# Substitutions in a minibinder against ribosomal protein uL22

The target was large ribosomal subunit protein uL22 from Mycoplasma genitalium.

Target sequence: MIAFAKQYRVHISPQKARLVCQLIVGKKINDAQNILLNTPKKAAYFLTKLLNSAISNATNNHGMSGDLLYVFECVANQGPSMKRTIARAKGSGSVLTKRSSNLVIKLSDNPNERKLLLTQQKELVKKRTMGHKKEKAKQKQKQQ

Starting binder sequence: DEDAYFDIFYKYLPKIEEYGDEEAVEEAIIKFLSFLDKVEDGEEEDPEELEEIFEEIMDKVNN

Structure prediction before any mutation:
Amino acid sequence: MIAFAKQYRVHISPQKARLVCQLIVGKKINDAQNILLNTPKKAAYFLTKLLNSAISNATNNHGMSGDLLYVFECVANQGPSMKRTIARAKGSGSVLTKRSSNLVIKLSDNPNERKLLLTQQKELVKKRTMGHKKEKAKQKQKQQ
Amino acid sequence: DEDAYFDIFYKYLPKIEEYGDEEAVEEAIIKFLSFLDKVEDGEEEDPEELEEIFEEIMDKVNN
């Protein structure tokens, strides 16, 4: 089941918003909230509000369990841009482009889809780390 | 120029993804966003400072 929230004309550039989206896609909602707390306030503020709206929609309107919720999709599309001419202290006037984004967060409670995504991600990490993790053999320390 | 900063980020991101874990990628993105906020505020401009940030992350990954 999918629950979502959208917000249009948000005052963050799409490029910055997409990086924040990359941080939280695939994460359980608690982990996503923690990541956003460590993210610079401007990007984190808007996406935190949107994430919380999606969570409330999932739990209140769809009856989804918060324990199963993860970020299925986070998208930032380009919204309208506004150009402003400003006087700079050191120079001639310049044009400042104020970018905006149309943001969407979708949450899912389907553990099979999440498990598949995590399995694919785990296999990639396992391949990369097998050469470096030989020394981190666990459980050998308990022998003596 | 913002394009130069994104060029540096995307130079390092594949290396961090290949040799690091999710936490290393997360740290790289968060620190890059923080650097960009400083650039926007006029507090930072030097692309070498950004490269040092990512090199420090790579040092942790290669530890």
């Amino acid at each position: 089941m999918i629950a979502f929230a959208k917000q249009y004309r948000v005052h963050i550039s799409p490029q910055k918003a997409r990086l924040v989206c990359q941080l939280i896609v695939g994460k359980k909602i608690n982990d996503a909230q923690n990541i956003l707390l460590n993210t610079p306030k401007k990007a984190a503020y808007f996406l935190t509000k949107l994430l919380n709206s999606a969570i409330s929609n999932a739990t209140n309107n769809h009856g989804m369990s918060g324990d199963l919720l993860y970020v299925f999709e986070c998208v930032a599309n380009q919204g309208p841009s506004m150009k402003r001419t400003i006087a700079r202290a050191k120079g001639s006037g310049s044009v400042l482009t104020k970018r905006s984004s149309n943001l969407v967060i979708k949450l899912s409670d389907n553990p099979n889809e999440r498990k598949l995504l995590l399995t694919q991600q785990k296999e990639l990490v396992k391949k990369r780390t097998m050469g470096h993790k030989k020394e981190k053999a666990k459980q050998k320390q308990k022998q003596q | 120029d913002e394009d130069a900063y994104f060029d540096i980020f995307y130079k390092y991101l594949p290396k961090i993804e290949e040799y690091g874990d999710e936490e290393a990628v997360e740290e790289a993105i968060i620190k890059f966003l923080s650097f960009l906020d400083k650039v926007e505020d006029g507090e930072e401009e030097d692309p070498e400072e950004l490269e040092e940030i990512f090199e420090e992350i790579m040092d942790k990954v290669n530890n």

Nothing here was measured experimentally; all structures and binding effects were computational predictions.

## D37E

The first substitution lengthened Asp37, in the binder's second helix, which formed a salt bridge with target Lys16. With D37E in place, predicted binding went up. Glu37 lay against target Lys42 instead, while binder Asp7 and Tyr10 gained contacts with target Lys136 and His132, respectively. The extra methylene may have given the acid a more suitable reach in this lysine-rich patch. This variant became the parent sequence.

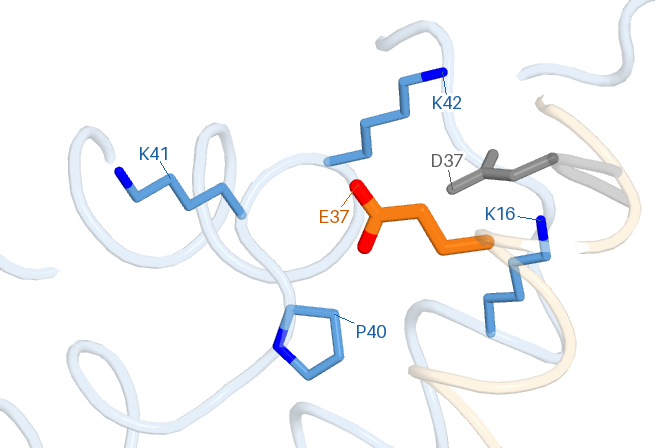
D37E, with the old side chain in gray, the new one in orange, and target Lys16, Pro40, Lys41 and Lys42 in blue. Here and below, any dashes link polar atoms that lie close in one sampled model; a bond that most other predictions lack is treated as absent in the text.

## Y10Q + E37L

Binder Tyr10, in the first helix, rested on target His132, and Glu37 on target Lys42. Y10Q + E37L seemed to diminish predicted affinity sharply. Gln10 found no lasting partner, Leu37 touched target Pro40 and Lys42, and the binder shifted, separating its Leu33 from Pro40. Losing the aromatic ring, the charge or both could have been responsible.

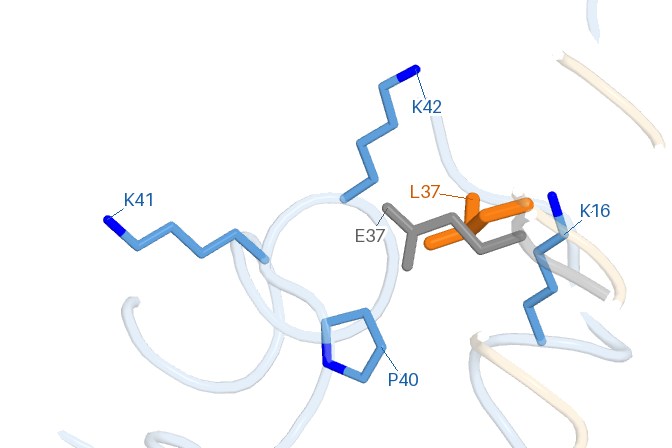
E37L beside target Lys16, Pro40, Lys41 and Lys42.

## L13V + P14Y

In the first helix, binder Leu13 grazed target Val125 and Thr129, and binder Pro14 sat against Thr129. One would expect the L13V + P14Y variant to bind about as tightly as the parent sequence. Val13 had no stable contact, while Tyr14 took over target His132 from binder Tyr10. Binder Glu17 gained a salt bridge to target Arg128, but binder Asp7 and Glu22 lost their partners. Gains and losses may have cancelled, and neither substitution was kept.

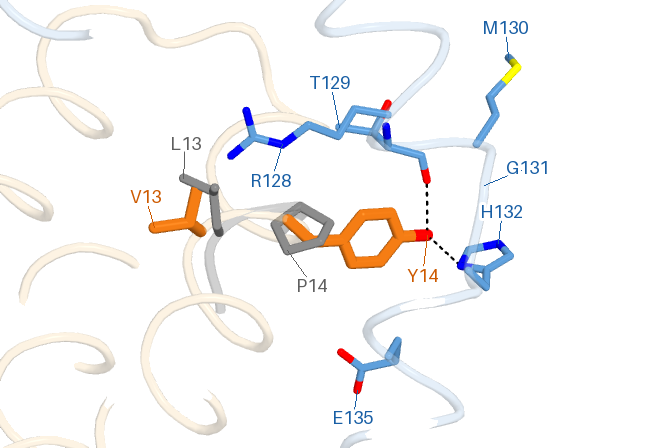
L13V + P14Y near target Arg128, Thr129 and His132, with the old binder overlaid on the new pose.

## E2D

Glu2, near the binder's amino terminus, only brushed target Lys16 and Arg99. For the E2D variant, binding was predicted to persist essentially unchanged. The shorter Asp2 made no regular contact, suggesting that those glancing interactions had contributed little. The parent sequence retained Glu2.

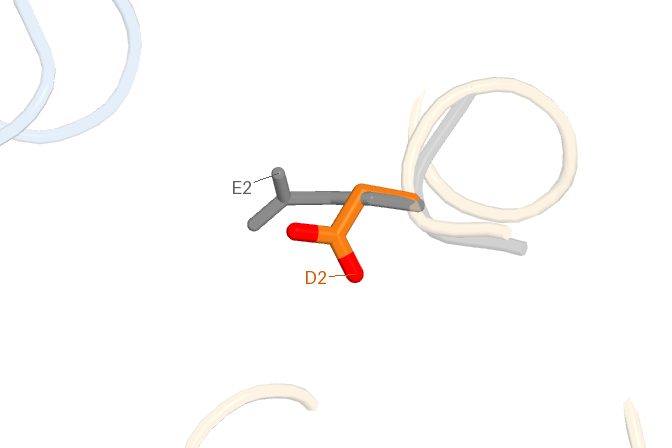
E2D, with the old binder overlaid on the new pose and no target residue near enough to draw.

## F6N

Phe6, in the binder's first helix, lay against target Gln15. The binder carrying F6N fell far short of the parent sequence in predicted binding. Asn6 scarcely reached Gln15, and binder Tyr10, Glu17 and Glu22 lost contacts, although the second helix gained several with target Lys41. A small amide probably could not replace the ring's broad packing surface.

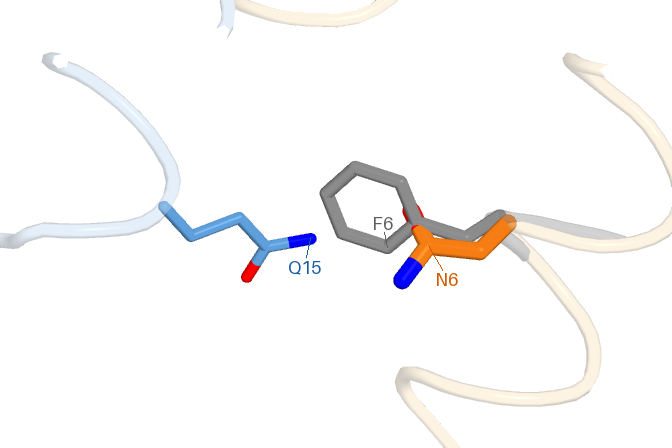
F6N beside target Gln15, with the old binder overlaid on the new pose.

## E26I

Binder Glu26, in the second helix, both leaned on target Leu23 and formed a salt bridge with target Lys27. E26I amounted to a large predicted setback. Ile26 kept the Leu23 contact but could not pair with the lysine. Binder Asp7, Tyr10 and Ile30 also lost contacts, while new ones formed at target Lys41. Glutamate likely suited this site because its methylenes could cover the leucine while its carboxylate met the neighboring charge.

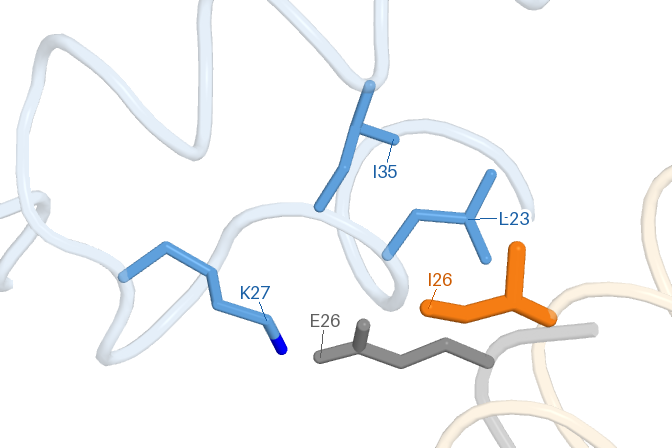
E26I with target Leu23, Lys27 and Ile35.

## E22D + E40Y

Toward opposite ends of the second helix, binder Glu22 and Glu40 formed salt bridges with target Lys27 and Lys16, respectively. When E22D + E40Y was introduced, predicted binding went down steeply. No reliable binding arrangement emerged, so new contacts could not be assigned. Shortening one acid and removing the other may have loosened both ends, but their effects were not separated.

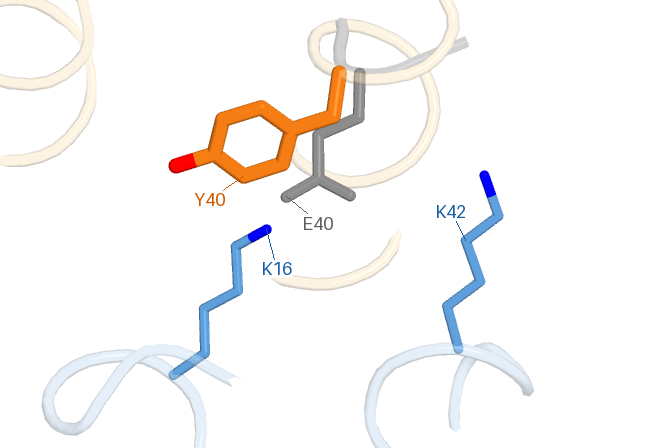
E40Y near target Lys16 and Lys42, with the variant placed on the earlier design's pose.

## E17L + F32R

Binder Glu17 touched target Val125 from the first helix, and Phe32 covered target Leu19 from the second. E17L + F32R seemed to weaken computed affinity greatly, and the binder could not be placed with confidence. A charged arginine against a leucine, on an already basic surface, was a plausible cause, although E17L could also have contributed.

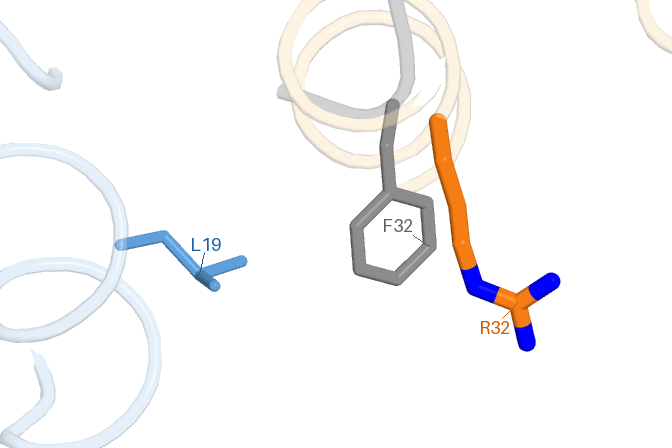
F32R near target Leu19, with the variant placed on the earlier design's pose.

## E26L + E37W

Binder Glu26 engaged target Leu23 and Lys27, while Glu37 met target Lys42. One would expect the E26L + E37W variant to bind far more weakly than the parent sequence. Leu26 touched target Leu23 and Ile35, and Trp37 spread across target Ile12, Lys16, Pro40, Lys42 and Ala43. However, the salt bridge from position 26 disappeared, as did that between binder Asp41 and target Lys42. Broader packing apparently did not repay the lost charge pairs.

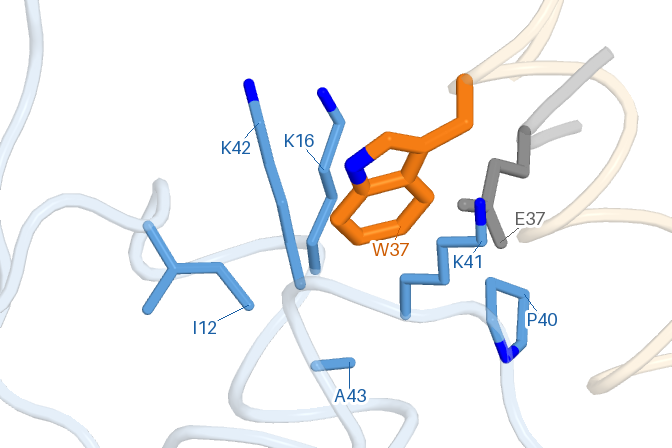
E37W among target Ile12, Lys16, Pro40, Lys42 and Ala43.

## Y10E + E26I

This variant replaced binder Tyr10, which contacted target His132, and Glu26, the partner of target Leu23 and Lys27. For Y10E + E26I, modelled binding deteriorated severely. Glu10 held no consistent contact, Ile26 met target Leu23 and Ile35 without a salt bridge, and the binder moved on the target. E26I alone had already carried a large penalty, so the cost of Y10E remained unclear.

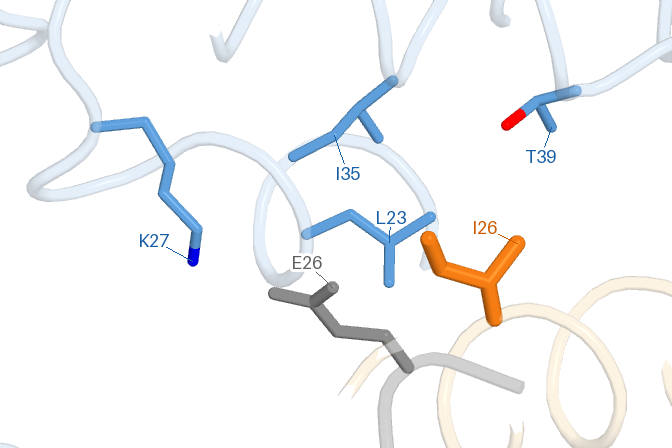
E26I with target Leu23, Lys27, Ile35 and Thr39.

## E37M + E40R

Binder Glu37 lay against target Lys42, and Glu40 paired with target Lys16. The binder carrying E37M + E40R was predicted to underperform the parent sequence by a wide margin, and its position on the target was uncertain. Removing one negative charge and reversing another probably made this end of the helix a poor match for the target's lysines.

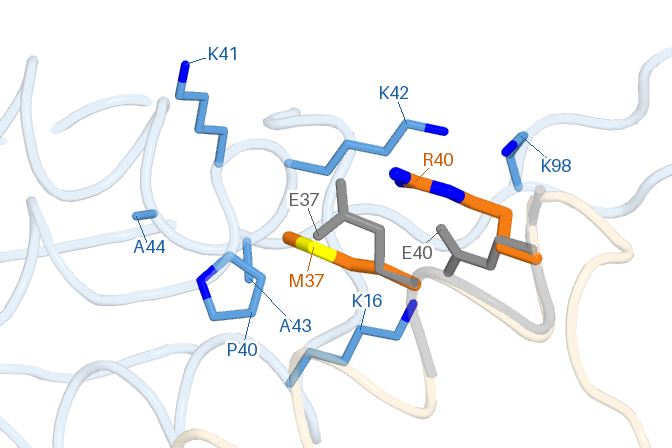
E37M + E40R near target Lys16, Pro40 and Lys42, with the variant placed on the earlier design's pose.

## L33K

Leu33, midway along the binder's second helix, nestled among target Lys16, Leu19, Pro40 and Ala43. The predicted verdict on L33K was a major setback, with no dependable pose. Lysine presumably brought a charge into a largely nonpolar hollow, where it would have had to shed water beside another positive side chain.

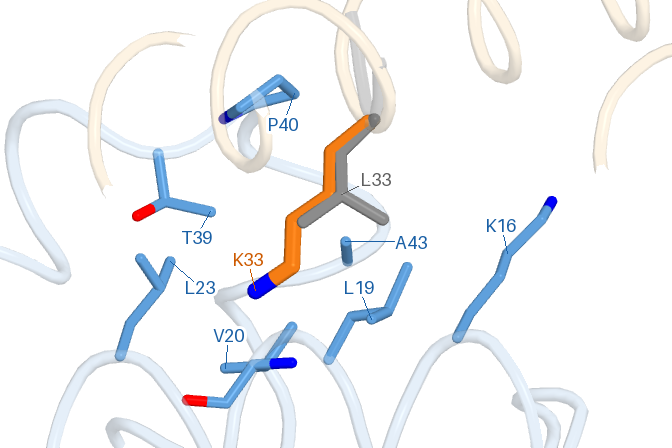
L33K among target Lys16, Leu19, Pro40 and Ala43, with the variant placed on the earlier design's pose.

## E40D

This substitution shortened binder Glu40, the salt-bridge partner of target Lys16. With E40D, predicted binding stayed about where it was. Asp40 preserved the bridge, suggesting that either acid had enough reach. The substitution was not carried forward.

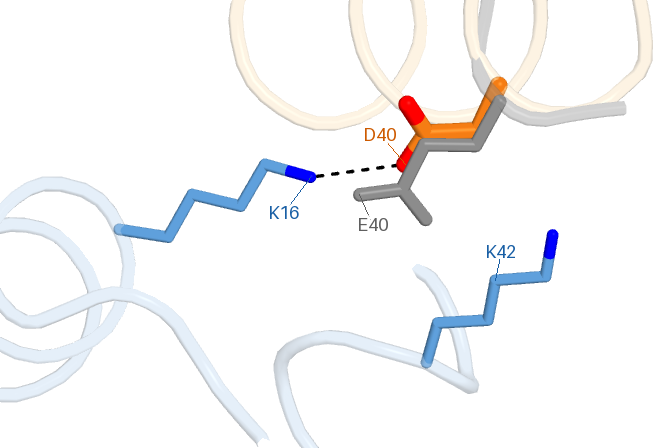
E40D with target Lys16 and Lys42.

## F6L + E37Y

Binder Phe6 rested on target Gln15, and Glu37 on target Lys42. F6L + E37Y seemed to diminish modelled affinity. Leu6 still contacted Gln15, while Tyr37 lay against target Lys16 and hydrogen-bonded to the backbone of target Ala43. Binder Glu17 gained a bridge to target Arg128, and Tyr10 left target His132. The smaller surface at position 6 or the missing charge at 37 may have outweighed the gains.

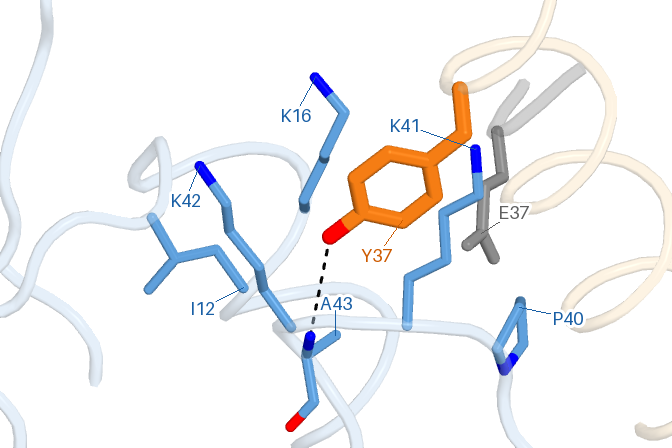
E37Y near target Lys16, Lys42 and Ala43.

## E26L

Here leucine alone replaced binder Glu26, which spanned target Leu23 and Lys27. One would expect the E26L variant to bind much more weakly than the parent sequence. Leu26 retained only Leu23, and the binder slid, gaining contacts with target Thr39, Lys41 and Arg128 while losing others with Gln22, His132 and Lys136. Together with E26I, this suggested that nonpolar packing could not stand in for the salt bridge.

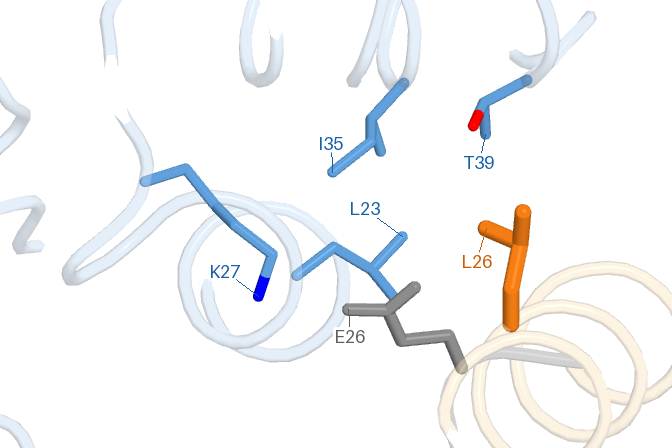
E26L with target Leu23, Lys27, Ile35 and Thr39.

## I29M + E37Q

In the second helix, binder Ile29 fitted against target Leu19, Gln22 and Leu23, and Glu37 against target Lys42. For I29M + E37Q, predicted binding deteriorated. Met29 kept Gln22 and Leu23 but lost Leu19, while Gln37 touched target Pro40 and Lys42. Unbranched methionine may have fitted less snugly, or the neutral amide may have given up electrostatic attraction.

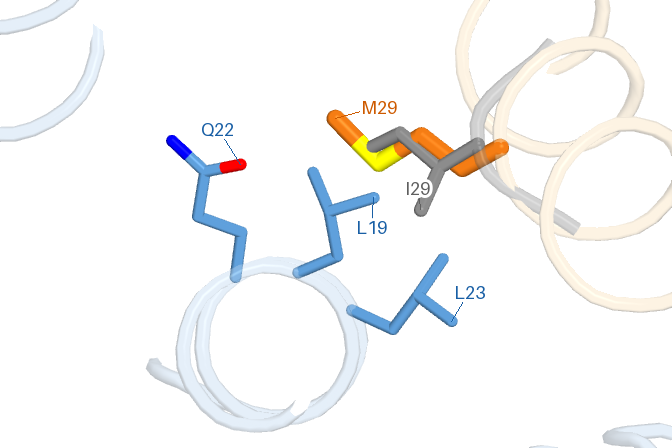
I29M against target Leu19, Gln22 and Leu23.

## K15L + E18A

Neither Lys15 nor Glu18, in the binder's first helix, had a persistent target contact. The binder carrying K15L + E18A far outperformed the parent sequence in predicted binding. Leu15 settled on target His132, and Ala18 on target Thr129. Binder Tyr19 also met His132 and hydrogen-bonded to its backbone, and binder Glu17 paired with target Arg128, while binder Asp7 and Tyr10 lost their contacts.

Replacing two charged side chains with nonpolar ones probably let this stretch lie closer to the target helix, although neither substitution could be credited alone. The variant became the parent sequence.

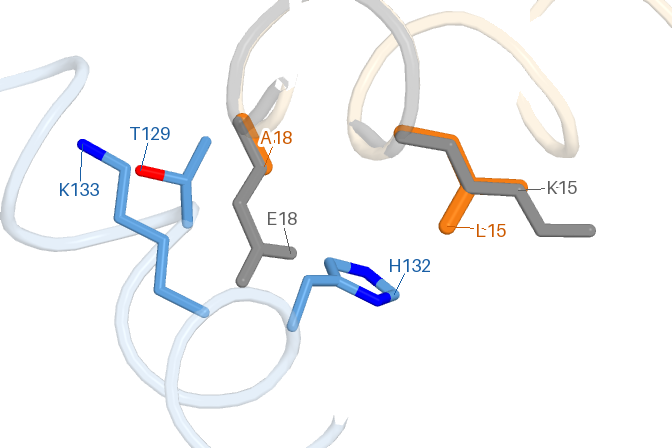
K15L + E18A near target Thr129, His132 and Lys133, with the old binder overlaid on the new pose.

## S34A

Ser34, in the binder's second helix, just skimmed target Pro40. S34A came out as a neutral change in predicted binding. Ala34 touched the proline just as lightly, so the hydroxyl appeared dispensable. The parent sequence kept serine.

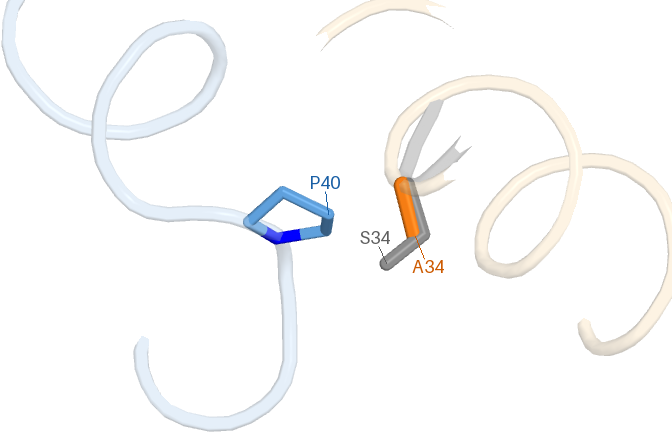
S34A beside target Pro40.

## E40D in the K15L + E18A + D37E background

Binder Glu40 still paired with target Lys16 in this parent sequence. When E40D was made, predicted binding stayed put. Asp40 again maintained the salt bridge, consistent with a tolerance for either length, and the substitution was not adopted.

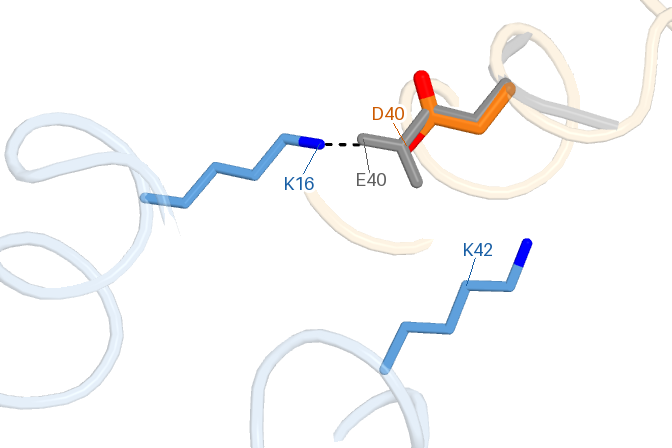
E40D near target Lys16 and Lys42.

## The resulting design and what the predictions favored

The best design carried K15L + E18A + D37E. It was predicted to bind far better than the starting binder, with a confidently modelled interface.

Final binder sequence: DEDAYFDIFYKYLPLIEAYGDEEAVEEAIIKFLSFLEKVEDGEEEDPEELEEIFEEIMDKVNN

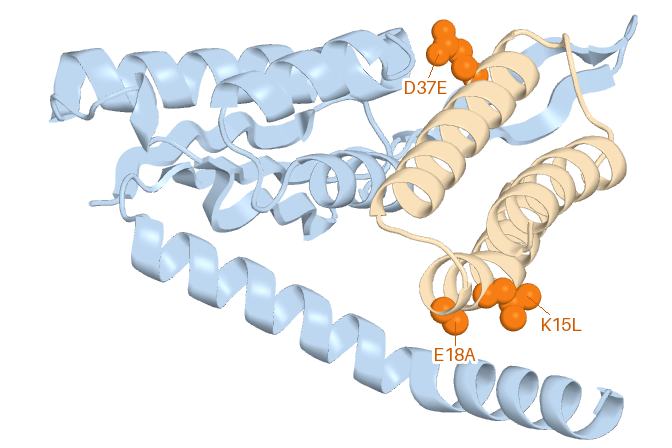
The final complex, with the target in pale blue, the binder in pale orange and the side chains changed by K15L + E18A + D37E as orange spheres.

The predictions favored a nonpolar center, with binder Phe6, Phe9, Ile29, Ile30, Phe32 and Leu33 gathered around target Leu19 and Leu23. Single substitutions supported a large nonpolar side chain at 6 and an uncharged one at 33 most directly. A second patch, around target Thr129 and His132, favored binder Leu15 and Ala18 together, supported by Glu17 and Tyr19.

Around that center, the preferred designs set acids against the target's lysines: binder Glu22 and Glu26 at Lys27, Glu37 and Asp41 at Lys42, and either acid at position 40 for Lys16. Glutamate was favored over aspartate at 37. Every uncharged replacement there fared worse, though always alongside another substitution.

The predictions argued against putting polar or positive side chains into the nonpolar center, and against trading the surrounding acids, especially binder Glu26, for hydrophobic residues, even when those touched more of the target.